Researcher: The target is the ribonuclease VapC from Hyphomicrobiales: MYLLDTNTVSELRRMRPPVRQWLEAQASEELFISVISLGEIEKGIRRAASRDDIFSARLQHWLGETRDLFAANTLPITTEIALAWGRIAAGRTRDTADALIAATALVHGLTLVTRNTRDFADLPLRLLDPWAS
The starting design is a 69-residue minibinder: MTFYEKLLSSALRMLKFNVEIYEKIEPESLFEMFLKEFEEIKELVKNNPELSKRHDELLERFIEIYENR

Computed backbone of the complex, before any changes:
Amino acid sequence: MYLLDTNTVSELRRMRPPVRQWLEAQASEELFISVISLGEIEKGIRRAASRDDIFSARLQHWLGETRDLFAANTLPITTEIALAWGRIAAGRTRDTADALIAATALVHGLTLVTRNTRDFADLPLRLLDPWAS
Amino acid sequence: MTFYEKLLSSALRMLKFNVEIYEKIEPESLFEMFLKEFEEIKELVKNNPELSKRHDELLERFIEIYENR
Repeated sequence: MYLLDTNTVSELRRMRPPVRQWLEAQASEELFISVISLGEIEKGIRRAASRDDIFSARLQHWLGETRDLFAANTLPITTEIALAWGRIAAGRTRDTADALIAATALVHGLTLVTRNTRDFADLPLRLLDPWAS
Repeated sequence: MTFYEKLLSSALRMLKFNVEIYEKIEPESLFEMFLKEFEEIKELVKNNPELSKRHDELLERFIEIYENR
């Protein structure tokens, strides 16, 4: 069972071979995302909104589609996850969103799907990089 | 339905949204950009009869809007 990091969720929009080919083998019930990834994507879309209204509208629609794809498999930040985040963050400076996503994977026993495996290599966490052959 | 089939169905709904945008705003740069997206998705759905039919219906509507502008 897998938790997709924010970058991997964003790559679903592009439909590119490494992630696409990995996805062809996966059942929907095996794929999870964090509410934090949805928040990060929303933040990125809002930052882009002042530049191109059509691009922003298409990204908002895509975010709606993404929320629907994961409607049953979007994981909230619970107390247990927040405490796990505190333990992870105490040992080393990390991006807060990445640490919350890693904490979610740890608490739920999920394999974290990420291109940036080095960012998590110090954690007792299973990692999968679909971009690696 | 596999996750990948759901993802492709989502991509077709994105193409439908492109058509809705184009219907309201018709600059030449959007036509070429959205046509390219139709071509890219066609390659991904060509071996799935149901998704290919949905794709081709959306493309036909898109071309009709362009021709009647």
Where does it sit?

Modeller: On a mostly helical surface. In the binder's first helix, Phe3 and Leu7 meet hydrophobic target residues, Arg13 pairs with the target's Glu65, and Phe17 lies against its Ala57, Arg58 and His61. The second helix also reaches the target's Met15, Arg20, Ile54 and Arg58. These structures and all the binding effects are computed, not measured, and may be mistaken. Each round is compared with the template, the best design so far.

Researcher: How would you characterise the impact of the binder mutation Phe17Leu on the bound state?

Modeller: The bound state is predicted to be destabilised. Leucine keeps the target's Arg58 and His61 but loses Ala57, probably because it covers less surface than the ring. The binder's Lys6 also loses its hydrogen bond to the target's Ser28. The starting design remains the template.

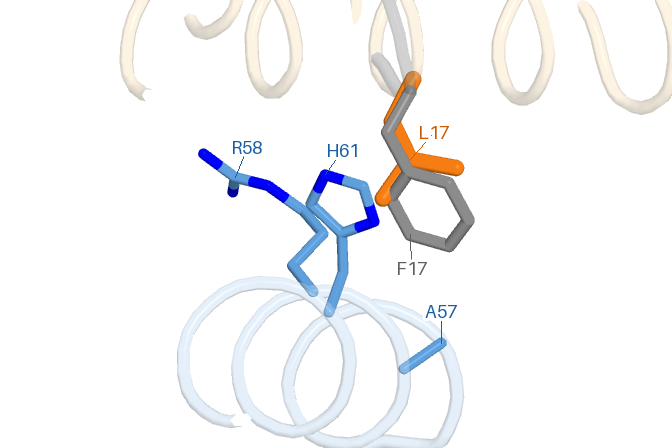
Phe17Leu beside Ala57, Arg58 and His61, with the old side chain gray, the new one orange and target residues blue. Only one of the repeated predictions is pictured each time, with dashes for its possible hydrogen bonds; some don't hold up in repeat predictions, and the text doesn't count them.

Researcher: Does Ile25Tyr strengthen or weaken the complex?

Modeller: It strengthens the modelled complex greatly, and becomes the template. Both side chains, in the binder's first helix, rest against the target's Ile54. The broad ring may cover that hydrophobic residue better, though the unchanged partner leaves the size of the gain unexplained.

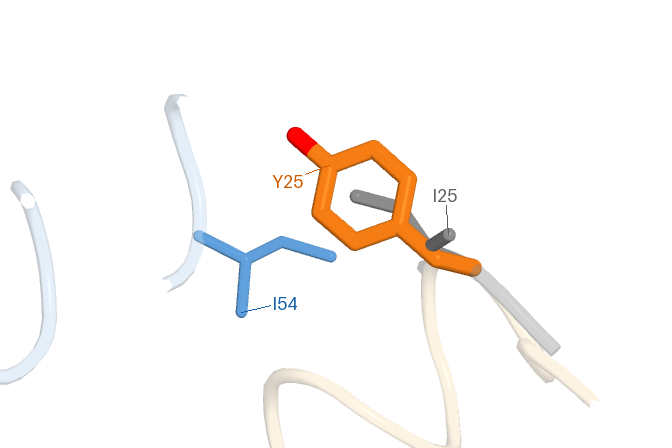
Ile25Tyr beside the target's Ile54.

Researcher: True or false: Tyr4Lys with Arg13Val would boost affinity.

Modeller: False; predicted affinity falls sharply, so the template stays. Tyr4 lies against the target's Arg20 and Glu24, whereas lysine keeps only Glu24. Valine still touches the target's Glu65 but, being uncharged, cannot keep the salt bridge. Neighbouring contacts shift too, with the binder's Leu7 leaving the target's Met15. Either mutation could be responsible.

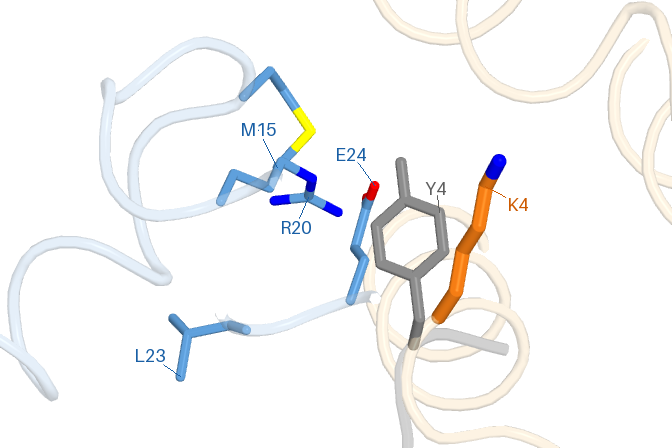
Tyr4Lys with the target's Met15, Arg20, Leu23 and Glu24.

Researcher: Is the version with Tyr4Phe and Phe17Ile a better binder than the template?

Modeller: No, it is predicted to be a poorer one, and is set aside. Phe4 keeps tyrosine's contacts with the target's Arg20 and Glu24. Ile17, however, loses Ala57 and Arg58, holding only His61. That makes position 17 the likelier cause, although this round cannot separate the two.

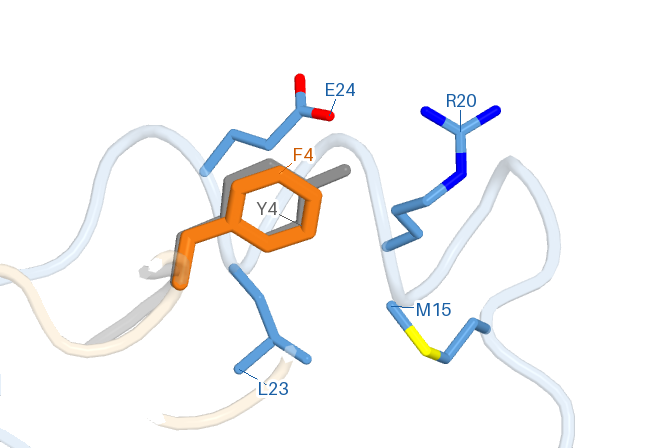
Tyr4Phe with the target's Met15, Arg20, Leu23 and Glu24.

Researcher: Does the Asn18Ala variant bind more or less avidly?

Modeller: About equally avidly in the prediction, so Asn18 stays. Asparagine hydrogen-bonds to the target's Arg58, which alanine only grazes. The bond seems to add little, perhaps because water can satisfy the same polar groups.

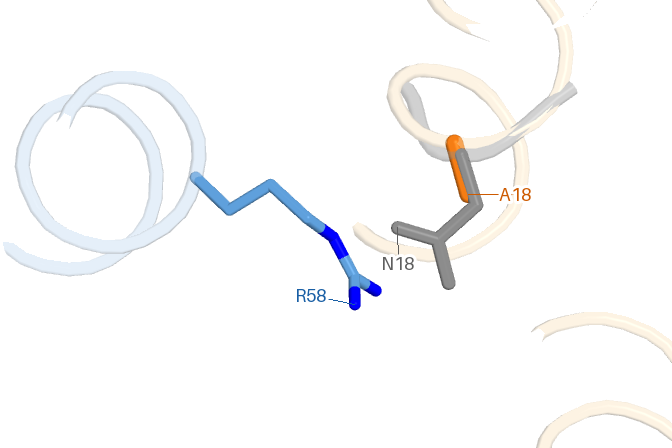
Asn18Ala beside the target's Arg58.

Researcher: Does Phe17Val with Asn18Glu reduce the binder's hold?

Modeller: Yes, the predicted hold is much reduced, and neither is kept. Glu18 replaces the hydrogen bond to the target's Arg58 with a salt bridge, but the small Val17 loses Ala57 and Arg58, retaining only His61. Lost ring coverage would fit the earlier rounds, though glutamate may carry a cost of its own.

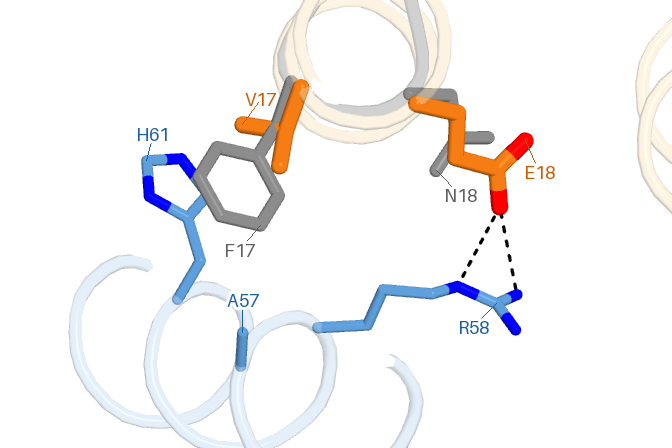
Phe17Val and Asn18Glu with the target's Ala57, Arg58 and His61.

Researcher: What do Lys6Glu and Met14Leu together do to the bound state?

Modeller: The modelled bound state is essentially unaltered, as is the template. Glu6 hydrogen-bonds to the target's Ser28, which lysine only brushes in this template. Leu14 keeps methionine's contacts with His61 and Trp62 and adds Glu65, while the binder's Ser10 stops resting against that glutamate. The effects may be small, or may cancel.

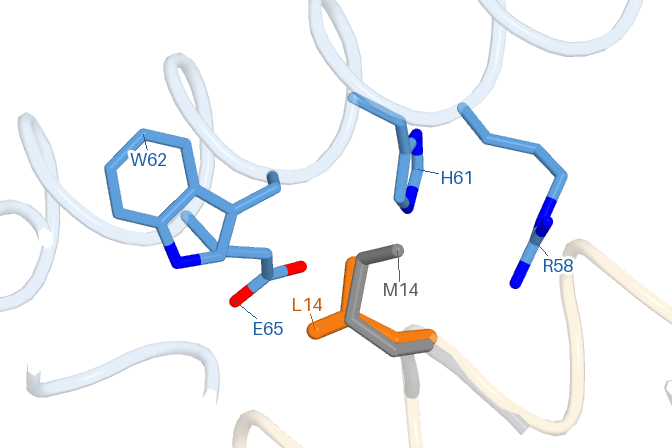
Met14Leu with the target's Arg58, His61, Trp62 and Glu65.

Researcher: Is the complex stronger or weaker with Leu8Trp?

Modeller: Much weaker, by prediction, so Leu8 stays. Leucine touches the target's Met15. Tryptophan keeps that, reaches Arg20 and hydrogen-bonds to Glu24, but the binder's Tyr4 loses Arg20. The bulky ring may be intruding on space that Tyr4 already uses well, so extra contacts need not mean a better fit.

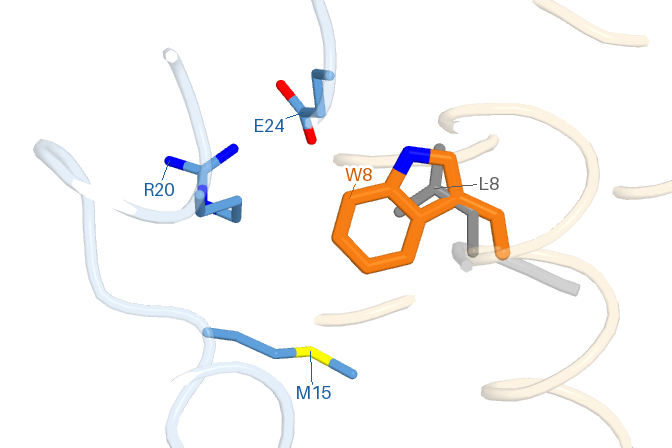
Leu8Trp with the target's Met15, Arg20 and Glu24.

Researcher: True or false: Met14Asn would raise affinity.

Modeller: True, predicted affinity goes up, and this becomes the template. Methionine lies against the target's His61 and Trp62; asparagine gives that up for a hydrogen bond to His61. A short amide plausibly suits the polar histidine ring better than a long, flexible hydrophobic chain does. The gain comes even though the binder's Ser10 fits less closely against Glu65.

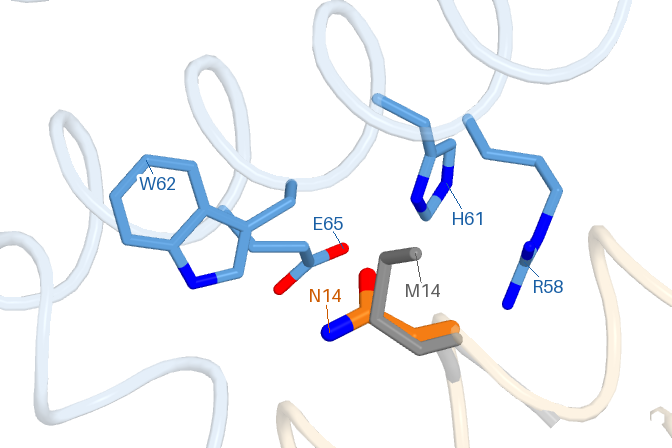
Met14Asn with the target's Arg58, His61, Trp62 and Glu65.

Researcher: Does Asn14Tyr with Leu44His make a better binder?

Modeller: No, a far poorer one in the model, and the template is unchanged. Tyr14 touches the target's His61 but hydrogen-bonds to Arg58 instead. In the second helix, His44 keeps leucine's contact with Met15 but loses Arg20. The binder's Tyr4 gains contacts, while Phe3 loses a backbone hydrogen bond to the target's Ser28. Bulk at 14 or polarity at 44 could each be unsettling the fit.

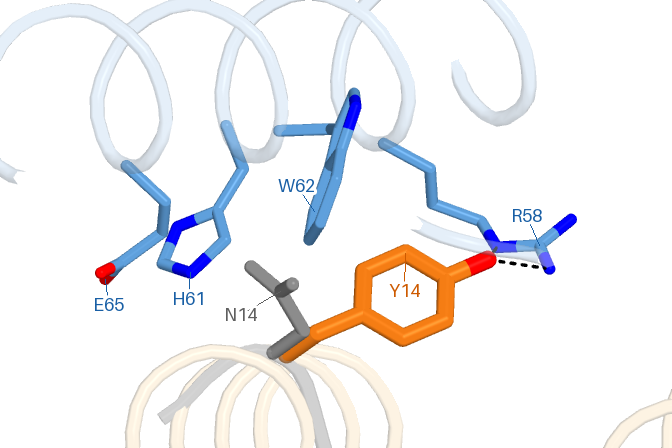
Asn14Tyr with the target's Arg58, His61, Trp62 and Glu65.

Researcher: With Pro27Glu and Glu40Lys, is binding more or less avid?

Modeller: More avid, the prediction says, and both enter the template. Position 27 is in a binder loop, without lasting target contact before or after. In the second helix, Glu40 only skims the target's Arg16, whereas Lys40 hydrogen-bonds to the backbone of Arg14. Lysine can donate to a backbone carbonyl, which might explain a gain beside such a positive stretch. Still, the loop mutation could matter indirectly.

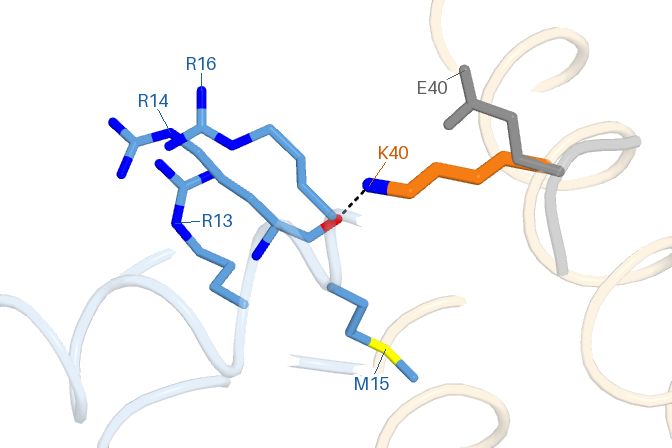
Glu40Lys with the target's Arg13, Arg14, Met15 and Arg16.

Researcher: Does Phe17Trp loosen the hold on the target?

Modeller: Yes, the computed hold is greatly reduced, so Phe17 stays. Tryptophan keeps the target's Arg58 and His61 but loses Ala57, just as leucine does. Being aromatic is apparently not enough: the fused rings may be the wrong shape to settle here.

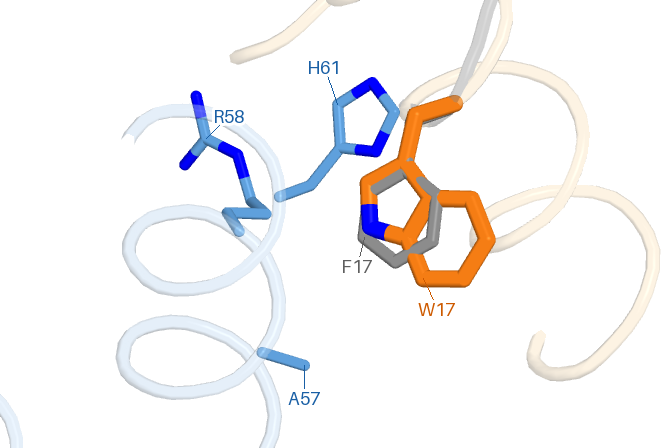
Phe17Trp with the target's Ala57, Arg58 and His61.

Researcher: How does Tyr4Phe alone affect the bound state?

Modeller: It is predicted to be about as stable, and the template keeps tyrosine. Either ring lies against the target's Arg20 and Glu24, so the hydroxyl looks dispensable, even though the binder's Phe3 loses its backbone bond to Ser28. This supports blaming Phe17Ile for the earlier paired loss, albeit on a different template.

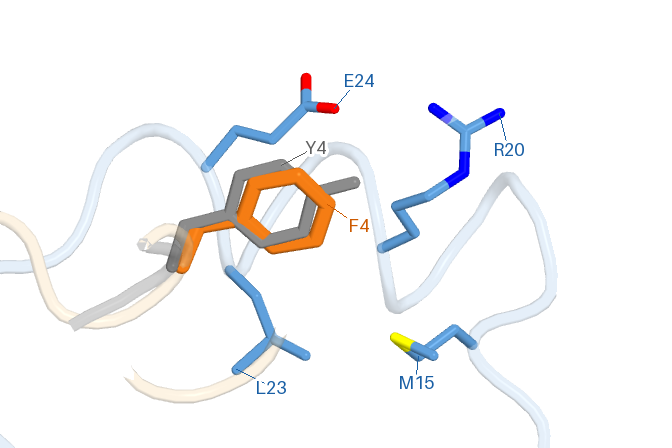
Tyr4Phe with the target's Met15, Arg20, Leu23 and Glu24.

Researcher: Does Phe17Tyr strengthen or weaken the complex?

Modeller: Neither, in the model, so it is not carried forward. Tyrosine preserves phenylalanine's contacts with the target's Ala57, Arg58 and His61. Every replacement so far that loses Ala57 belongs to a poorer design, suggesting that a six-membered aromatic ring has the shape to span this patch.

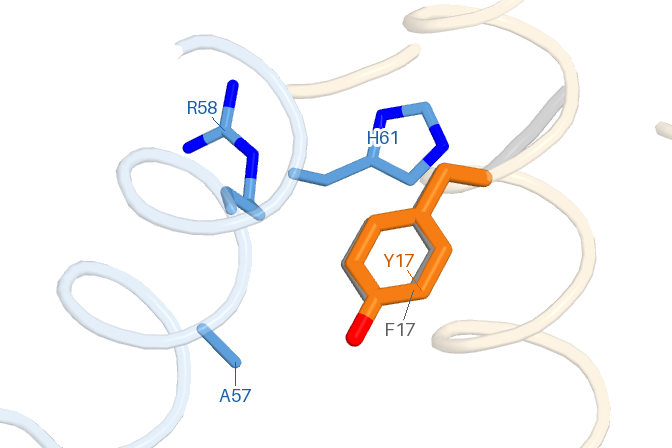
Phe17Tyr with the target's Ala57, Arg58 and His61.

Researcher: True or false: Lys40Tyr would boost affinity.

Modeller: False; predicted affinity stays level, and Lys40 remains. The hydrogen bond moves from the backbone of the target's Arg14 to that of Met15. The binder's Ala11 also meets Met15, and its Ser10 bonds to Glu65. Positive charge at 40 therefore seems unnecessary; reaching the target's backbone may be what counts.

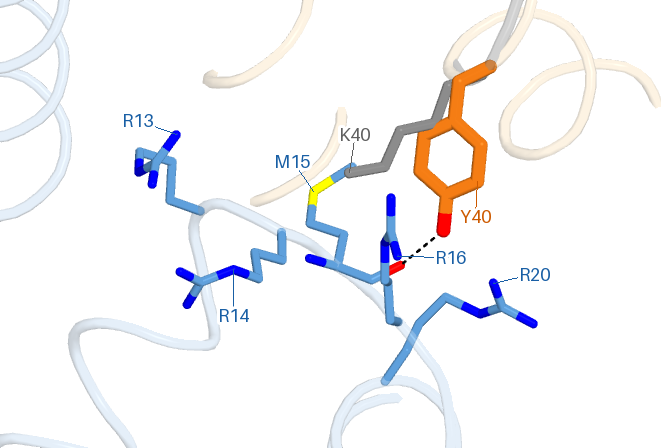
Lys40Tyr with the target's Arg13, Arg14, Met15, Arg16 and Arg20.

Researcher: Is the version with Phe3Ile and Phe17Leu a better binder?

Modeller: No, it is predicted to be far poorer, and is dropped. Ile3 keeps the target's Leu23, Ser28 and Leu31 and gains Gln26 and Leu69, but loses Phe70, and its backbone hydrogen bond shifts from Ser28 to Gln26. Leu17 again loses Ala57. Phe17Leu alone is a milder setback on the starting design, so removing the ring at 3 may add to the cost.

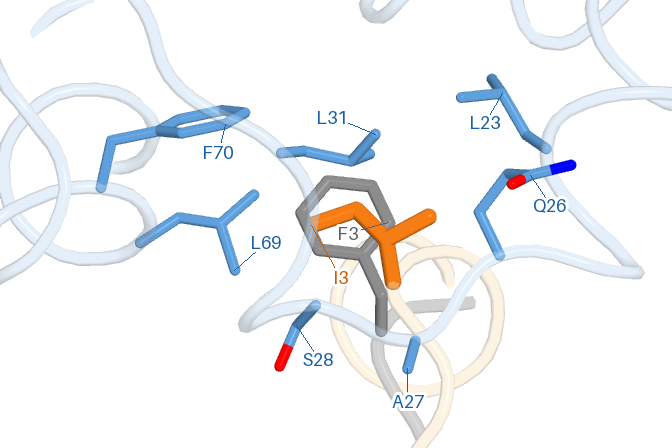
Phe3Ile with the target's Leu23, Gln26, Ala27, Ser28, Leu31, Leu69 and Phe70.

Researcher: Which design comes out best overall?

Modeller: The one carrying Ile25Tyr, Met14Asn, Pro27Glu and Glu40Lys. It is predicted to bind far better than the start, with a confidently modelled interface: MTFYEKLLSSALRNLKFNVEIYEKYEEESLFEMFLKEFEKIKELVKNNPELSKRHDELLERFIEIYENR

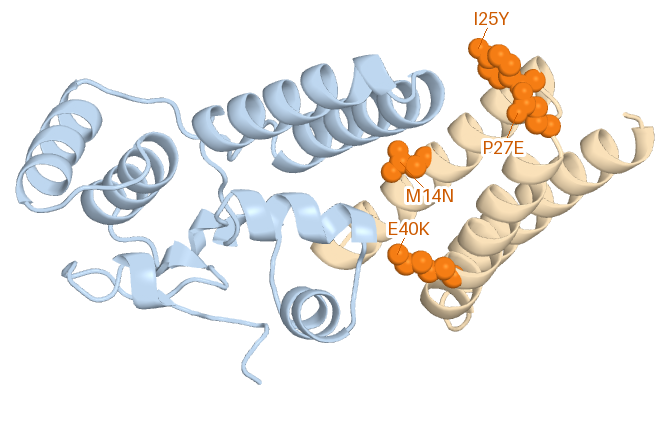
The final complex, with the target pale blue, the binder pale orange and side chains that differ from the start as orange spheres.

Researcher: So what does this target want from a binder?

Modeller: The predictions favor aromatic rings of suitable size along the first helix: phenylalanine or tyrosine at 17 across the target's Ala57, Arg58 and His61, tyrosine at 25 on Ile54, and either ring at 4 against Arg20 and Glu24. They also favor asparagine at 14, bonding to His61, and are content with lysine or tyrosine at 40, reaching the target's backbone. Lysine's benefit there appears only alongside Glu27. The hydrogen bond from the binder's Asn18 looks optional.

The binder's Phe3 in its hydrophobic patch, Arg13 opposite the target's Glu65, and Leu44 against its Met15 and Arg20 seem worth keeping, though each is replaced only in a paired round. The predictions argue against aliphatic side chains at 17, and against tryptophan at either 8 or 17, where more bulk appears to spoil the fit.